Editing a nanobody against a Patescibacteria four helix bundle protein

The target is a four helix bundle protein from the Patescibacteria group, or possibly one domain of it: MNNSKITLFTDLIVWRRAASSITSNIAEGFGRQTYKEKVQFYYLASGSLTELKNQLFIARDVGYLQPQSYNELNDQLETTHKLLNAFITKTKSFITNSKIKTNSKI

The starting binder is a nanobody, numbered sequentially along its chain: QVQLQESGGGLVQAGGSLRLSCAASGNTRSIFLMGWYRQAPGKEREFVAGIILGRLTYADSVKGRFTISRDNAKNTVYLQMNSLKPEDTAVYYCAAQNSSTGDDYWGQGTQVTVSS

Computed backbone of the complex, before any changes:
């Protein structure tokens, strides 16, 4: 198998694992009862996103990704990261603002 | 505001299949999580399957047996549950989250009972 096939296969495995970890941690946090627990899982999702961004940069830097492929994937990651950060910020505001908010029961 | 309507629960023999539906109505433009959670008596609510950030996501306990899908025209998600086991017995809740407001929405739940 030539280097480009091996690189693509390896990048797909890493991408799938990191993407799966991101969405699994979001799902786990959503199901938790307290906003503090929710935020912990959302931070785990953020950590997996950062790792994926690092792996994507390395793949481009060593020549395993064409620049256009890198740009497309990186744009998706940045959009996802902005959404997750806004979501973390909003969830943390529920911790700060009140224990009495009824939305925290779910 | 978003309203969630579940359907498709019931009684089924082990090894059987059921298909759950959850129709979303209202302001659905900003939904980034939509999926299914379940709660058995005496147990904590747990994630089953969802479409999160446009990606199909499954709990390990249901991978290969359950399939989530979406009909965007109807704003409906489906959970096809195959090879059902008695441990799948639970109330199944549809859940959604609005990314703009951070609000969580839950359906009223539908009972799934798997007899041995």

All structures and effects described here come from computational prediction rather than measurement, and real binding may differ.

The first trial makes T101H and G102L in the binder's CDR3, where both original residues only graze the target's K90, and G102 also its F94. These edits presumably make the binder superior to the starting design, and both are kept. Both new residues form backbone hydrogen bonds to K90, and L102 lies against the target's A86, F87 and K90. Leucine plausibly covers nonpolar surface that glycine cannot, though the two edits share the credit.

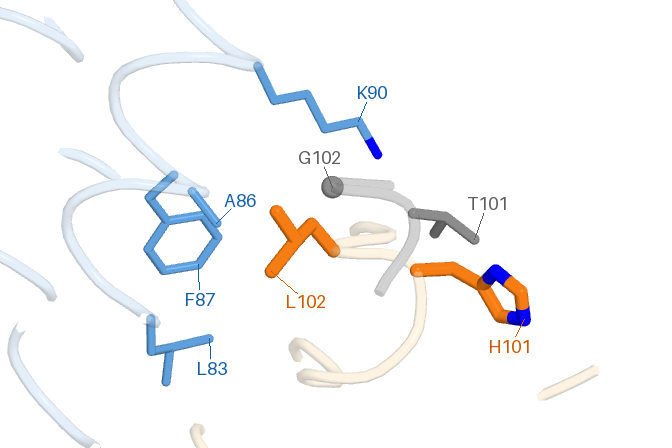
T101H and G102L near the target's A86, F87 and K90, with old side chains gray, new ones orange and target residues blue. Here and below, any dashes link polar atoms that lie close in one sampled model; the description keeps to bonds found in a majority of the models.

Trial 2 pairs F32Y in CDR1 with S99R in CDR3. F32 rests on the target's L83 and F87, while S99 brushes L83. This binder is predicted to underperform the best design so far. Y32 keeps the same partners, and R99 hardly reaches the target's T79 and L83. An added hydroxyl or charge may suit this nonpolar patch poorly.

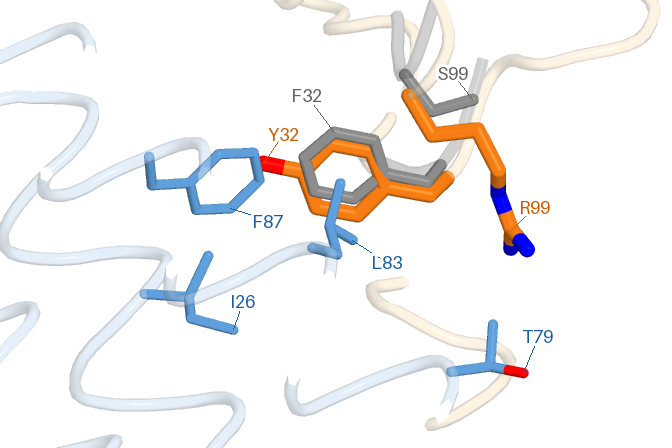
F32Y and S99R with the target's I26, T79, L83 and F87.

Trial 3 makes Q97F and L102A in CDR3. Q97 meets the target's F30 and F87, and L102 covers A86, F87 and K90. The variant's modelled grip is looser than before. F97 finds no new partner, while A102 retains only K90 and loses the backbone hydrogen bond. The alanine may be too small, or the phenylalanine too bulky.

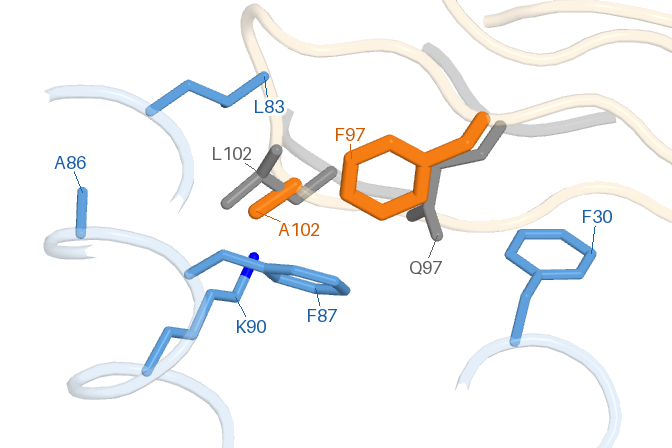
Q97F and L102A with the target's F30, A86, F87 and K90.

Trial 4 combines F32I, at the contact with the target's L83 and F87, with R55N in CDR2, where arginine lies along A19, S20 and T23 and hydrogen bonds to S20. The complex is likely looser than with the best design so far. I32 keeps both partners, but N55 reaches only T23, to which it hydrogen bonds. Asparagine seems too short to span this stretch of helix.

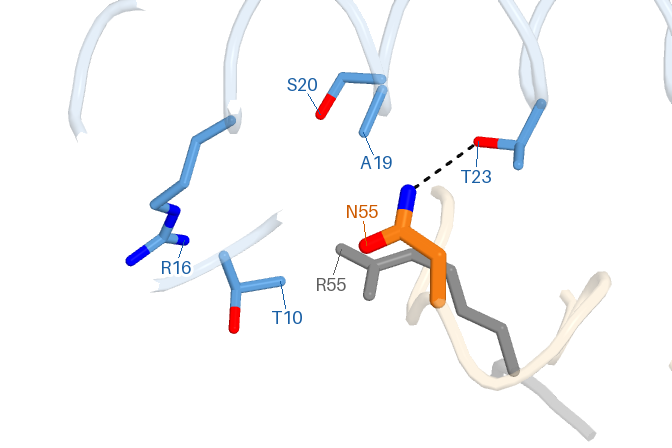
R55N with the target's A19, S20 and T23.

In trial 5, CDR3 is changed by A96E and L102Y. A96 skims the target's F30, and L102 sits on A86, F87 and K90. What follows for predicted binding is impairment. The binder moves, E96 stays marginal and Y102 merely grazes the target's F94. The binder's H101 loses its backbone hydrogen bond to K90, and its D103 loses a salt bridge to the same lysine. Tyrosine may not fit where leucine does.

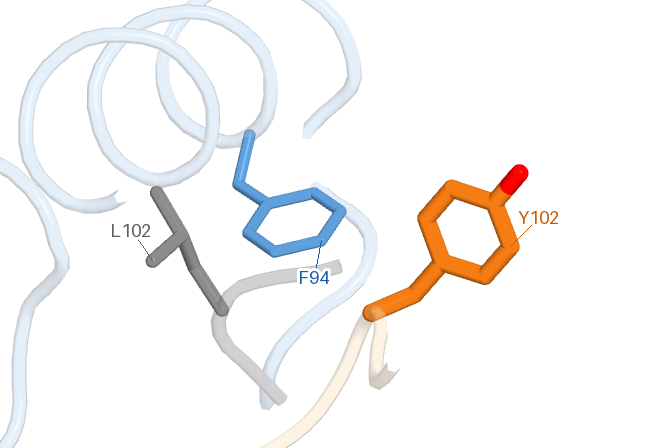
L102Y near the target's F94, with the old binder laid onto the new pose.

Trial 6 makes M34I in CDR1, at a residue with no stable target contact, and D104Y in CDR3, where aspartate touches the target's F30. The pair presumably makes the binder superior to the best design so far, and both edits are carried forward. The binder resettles, and Y104 contacts the target's F30, Y35, K38, F87 and F94 while hydrogen bonding to Y42 and T91. L102 gives up its backbone hydrogen bond. A ring with a polar tip appears well matched to this aromatic site, although I34, still away from the target, could help indirectly.

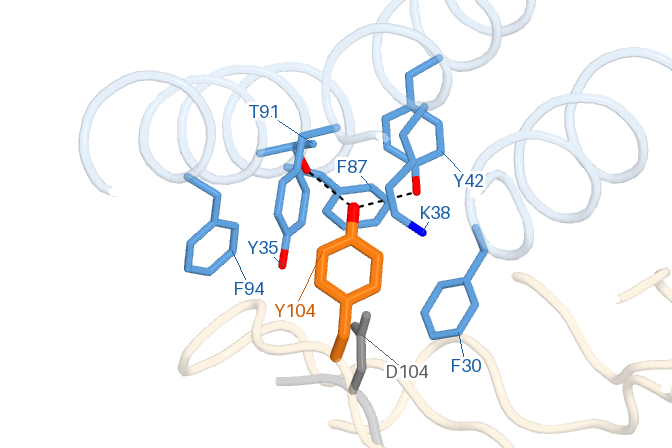
D104Y among the target's F30, Y35, K38, Y42, F87, T91 and F94.

Trial 7 makes I34L, again away from the target, and R55V, replacing the arginine that spans the target's A19, S20 and T23. This binder is expected to underperform the best design so far. V55 touches only T23, and as the binder shifts, its Y104 loses the target's F87, T91 and F94. As with asparagine, short reach is a plausible cause.

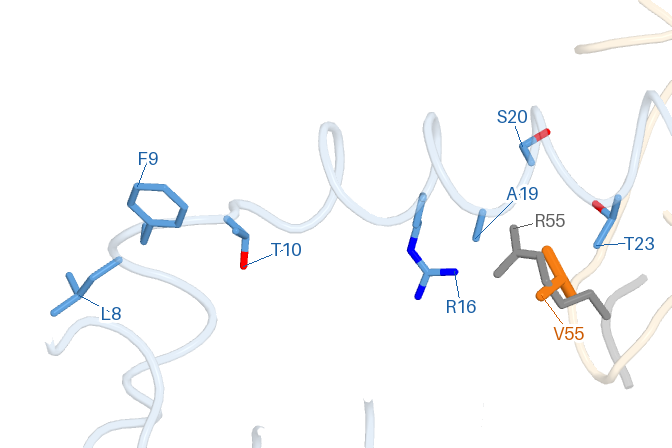
R55V with the target's A19, S20 and T23.

Trial 8 pairs F32Y with S99N. F32 lies against the target's L83 and F87, and S99 now also rests on L83. The variant's predicted grip is far looser than before. Both new residues keep these partners, yet the binder's L53 leaves the target's T80, and Y104 loses F87 and T91. Larger polar groups near L83 may disturb the fit elsewhere.

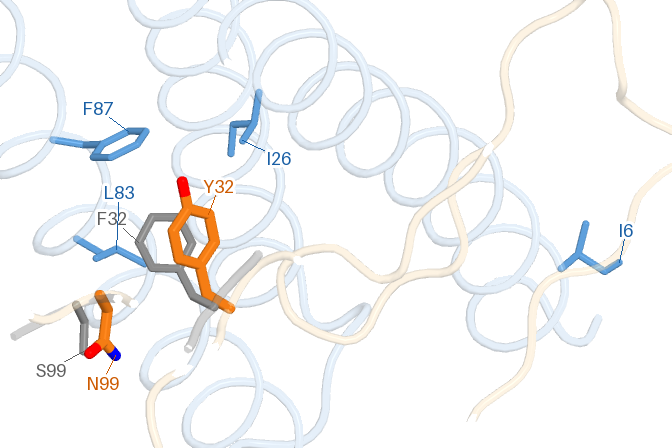
F32Y and S99N with the target's I26, L83 and F87.

Trial 9 combines I34M, restoring the original methionine away from the interface, with S99V, beside the target's L83. The complex is likely far looser than with the best design so far. The model cannot place this binder reliably, so there are no contacts to interpret. Methionine is tolerated in the earlier designs, which casts suspicion on the valine without isolating it.

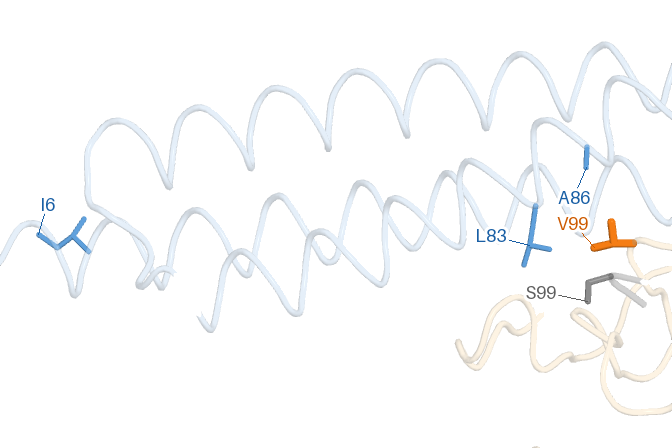
S99V with the target's I6, L83 and A86.

In trial 10, the binder is changed by F32L, at the contact with the target's L83 and F87, and by Y105F, at a CDR3 residue that just brushes F30. What follows is a large predicted impairment. F105 remains peripheral, while L32 loses F87 and scarcely meets L83. The binder moves, and its L53 and S99 lose their contacts with the target's T80 and L83, respectively. Leucine may not fill the space that the ring occupies.

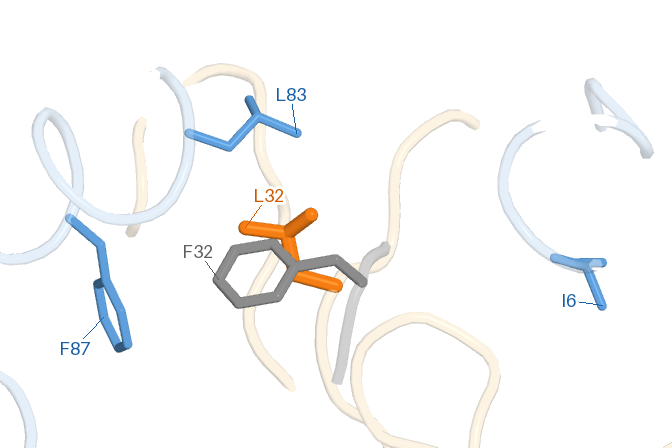
F32L with the target's I6, L83 and F87.

Trial 11 makes S30A, at a CDR1 residue with no lasting target contact, and I52V in CDR2, where isoleucine lies on the target's T23, I26 and A27. These edits presumably make the binder inferior to the best design so far. V52 no longer reaches A27, and in the altered pose the binder's Y104 loses the target's F87, T91 and F94. Even one methyl group may matter for seating the binder on this helix.

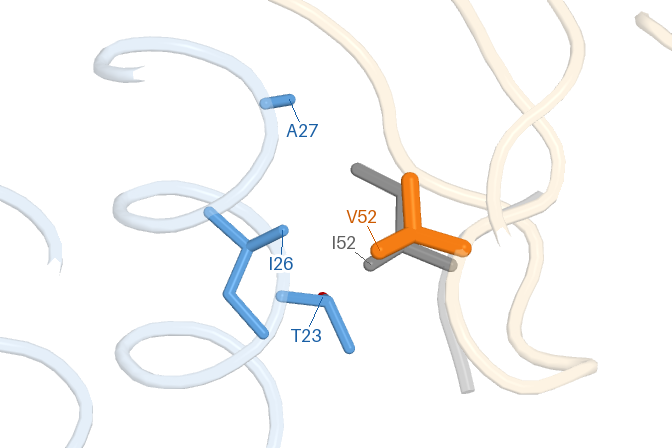
I52V with the target's T23, I26 and A27.

Trial 12 makes S99L and D103L in CDR3. S99 touches the target's L83, and D103 forms the salt bridge with K90. This binder is predicted to fall far short of the best design so far. L99 still meets L83, but L103 lies against the target's K101 instead. The binder shifts, weakening contacts from its F32, R55 and L102. Loss of the charge pair and crowding at position 99 are both plausible causes.

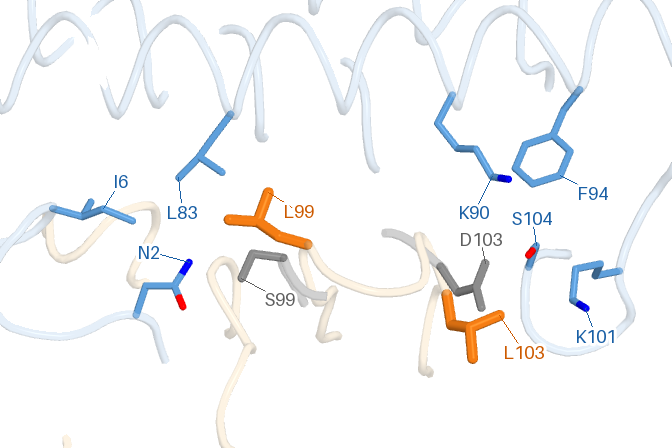
S99L and D103L with the target's L83, K90 and K101.

Trial 13 pairs I31Y in CDR1 with L53A in CDR2. I31 touches the target's M1, and L53 its L8 and T80. The variant's computed grip is far looser than before. Y31 finds no stable partner and A53 hardly reaches T80, while the repositioned binder's Y104 loses the target's Y42 and F94. Both edits remove nonpolar contact, which may explain the result.

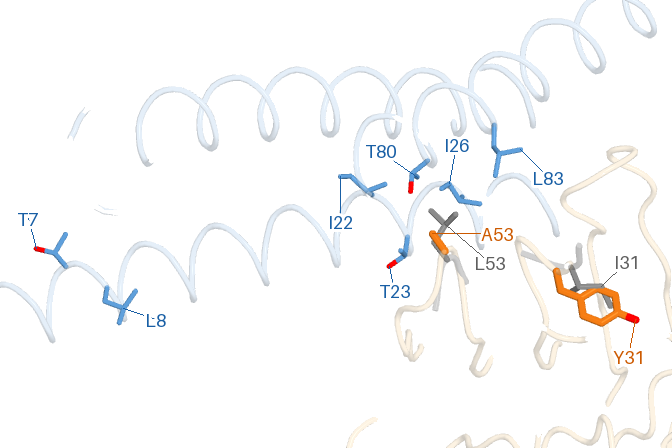
I31Y and L53A with the target's L8, I26 and T80.

Trial 14 makes S99G and Y105W, where serine rests on the target's L83 and tyrosine skims F30. The complex is likely far looser than with the best design so far. G99 only grazes L83 and W105 has no stable contact. The binder moves, and its Y104 loses the target's K38, Y42 and F87. Glycine's flexibility or tryptophan's bulk may unsettle CDR3.

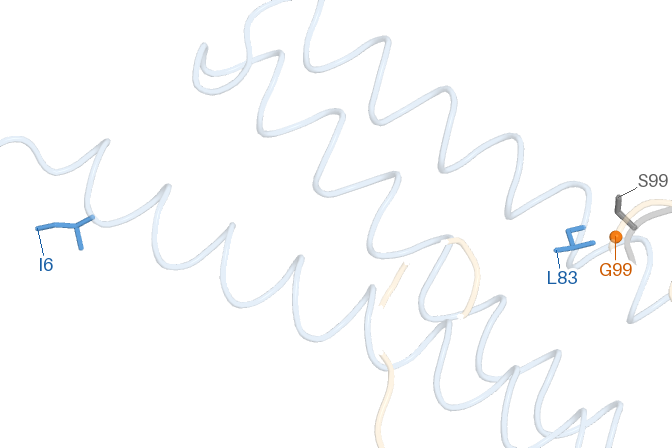
S99G with the target's I6 and L83.

In trial 15, CDR2 is changed by L53T and T57Q. L53 contacts the target's L8 and T80, and T57 hydrogen bonds to T23. What follows for modelled binding is a large impairment. Q57 keeps that bond and adds the target's S24, but T53 only brushes T23 and T80. The binder shifts, with losses at its F32, R55 and S99. Threonine, like alanine, may be too small to replace this leucine.

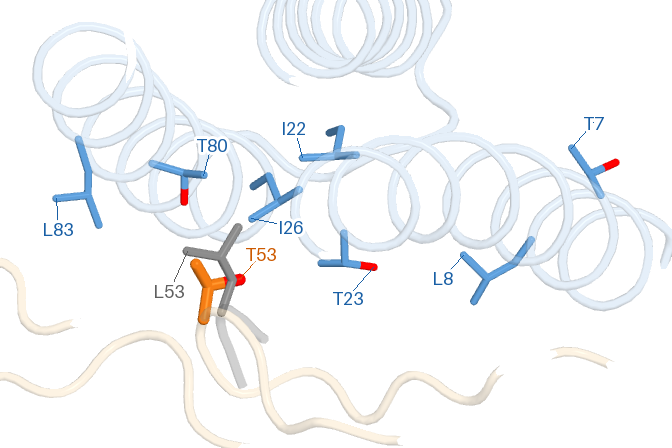
L53T with the target's L8, T23 and T80.

Trial 16 combines R55Q, at the arginine that hydrogen bonds to the target's S20, with S99V, beside L83. The edits presumably make the binder far inferior to the best design so far. The pose changes, and Q55 keeps the target's A19 and T23 but loses S20, while V99 still meets L83. These modest changes do not explain so large a drop, though valine at 99 also accompanies the one in trial 9.

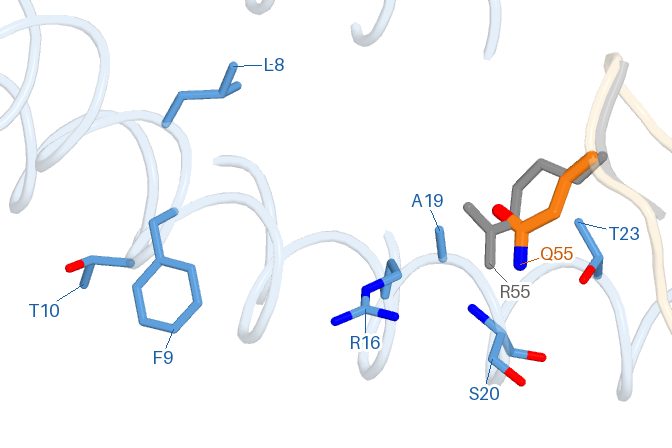
R55Q with the target's A19, S20 and T23.

Trial 17 makes L53I, at the contact with the target's L8 and T80, and Y104I, replacing the tyrosine in the aromatic site. This binder is expected to underperform the best design so far by a wide margin. In a displaced pose, I53 keeps only T80 and I104 only F30, without the hydrogen bonds to Y42 and T91. Hydrophobicity alone seems insufficient at position 104.

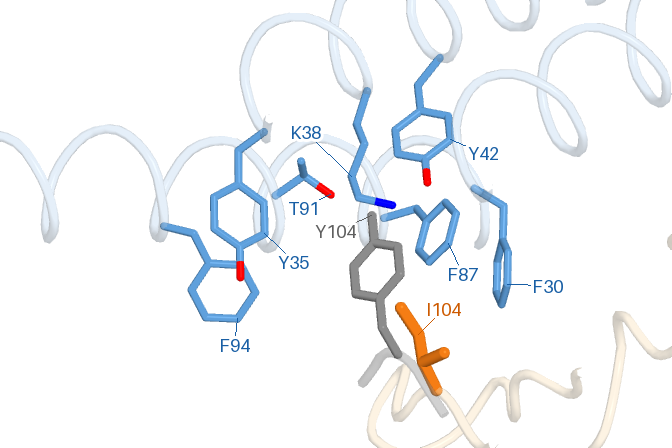
Y104I with the target's F30, Y42, F87 and T91.

Trial 18 pairs R29S in CDR1, where arginine grazes the target's N2, with Q97A in CDR3, where glutamine meets F30 and F87. The variant's predicted grip is tighter than before, and both edits are kept. S29 makes no stable contact, and A97 retains both partners, so the contacts do not explain the gain. A small nonpolar residue may fit beside these rings more easily than glutamine or phenylalanine, but R29S could also be responsible.

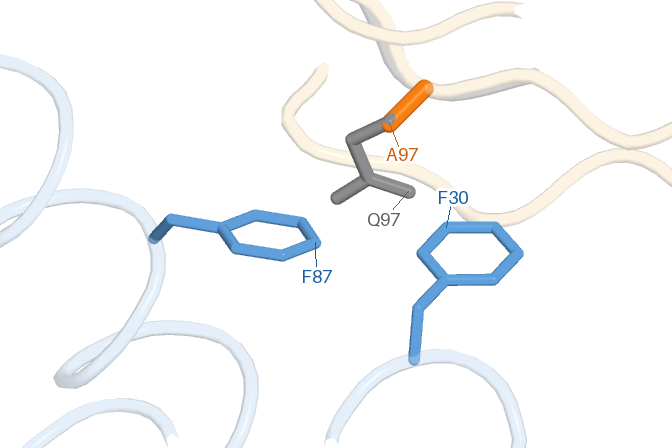
Q97A with the target's F30 and F87.

The best design overall carries R29S, M34I, Q97A, T101H, G102L and D104Y. It has a confidently modelled interface and is predicted to bind far better than the starting design.

Its sequence is: QVQLQESGGGLVQAGGSLRLSCAASGNTSSIFLIGWYRQAPGKEREFVAGIILGRLTYADSVKGRFTISRDNAKNTVYLQMNSLKPEDTAVYYCAAANSSHLDYYWGQGTQVTVSS

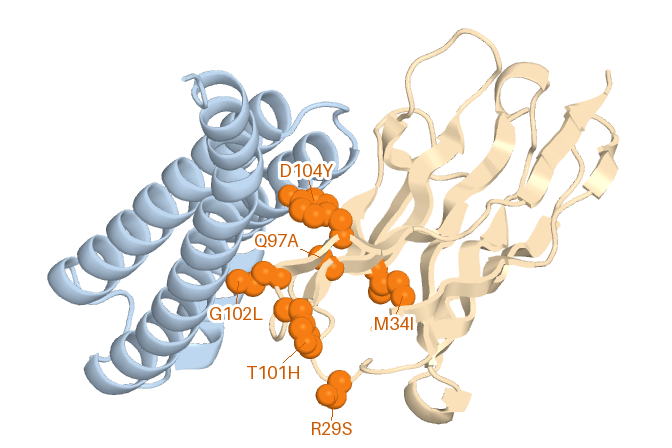
The final complex, with the target pale blue, the binder pale orange and side chains that differ from the start as orange spheres.

The predictions favor a binder that covers the target's F30 and F87 and the helical surfaces around them, although the paired edits leave each position's share uncertain. In CDR3, they favor tyrosine at 104 to join ring contacts with hydrogen bonds to the target's Y42 and T91, leucine at 102 over A86 and F87, and a small residue at 97. The target's K90 is met by the backbone of the binder's H101 and the negative charge of D103. Near the target's L83, they favor phenylalanine at 32 and serine at 99. In CDR2, they favor the full nonpolar side chains of I52 and L53, the long reach of R55 to the target's S20, and T57 hydrogen bonding to T23. The binder's L33 and framework residues Y37, F47 and W106, never edited, complete the cover of the target's A27, F30 and G31.

The predictions disfavor shortening the CDR2 contacts, removing the negative charge at 103, and replacing F32, S99 or L102 with either larger or smaller residues. They also argue against changes that pull Y104 from its site, a loss that recurs in weaker designs even when the edits lie in another loop.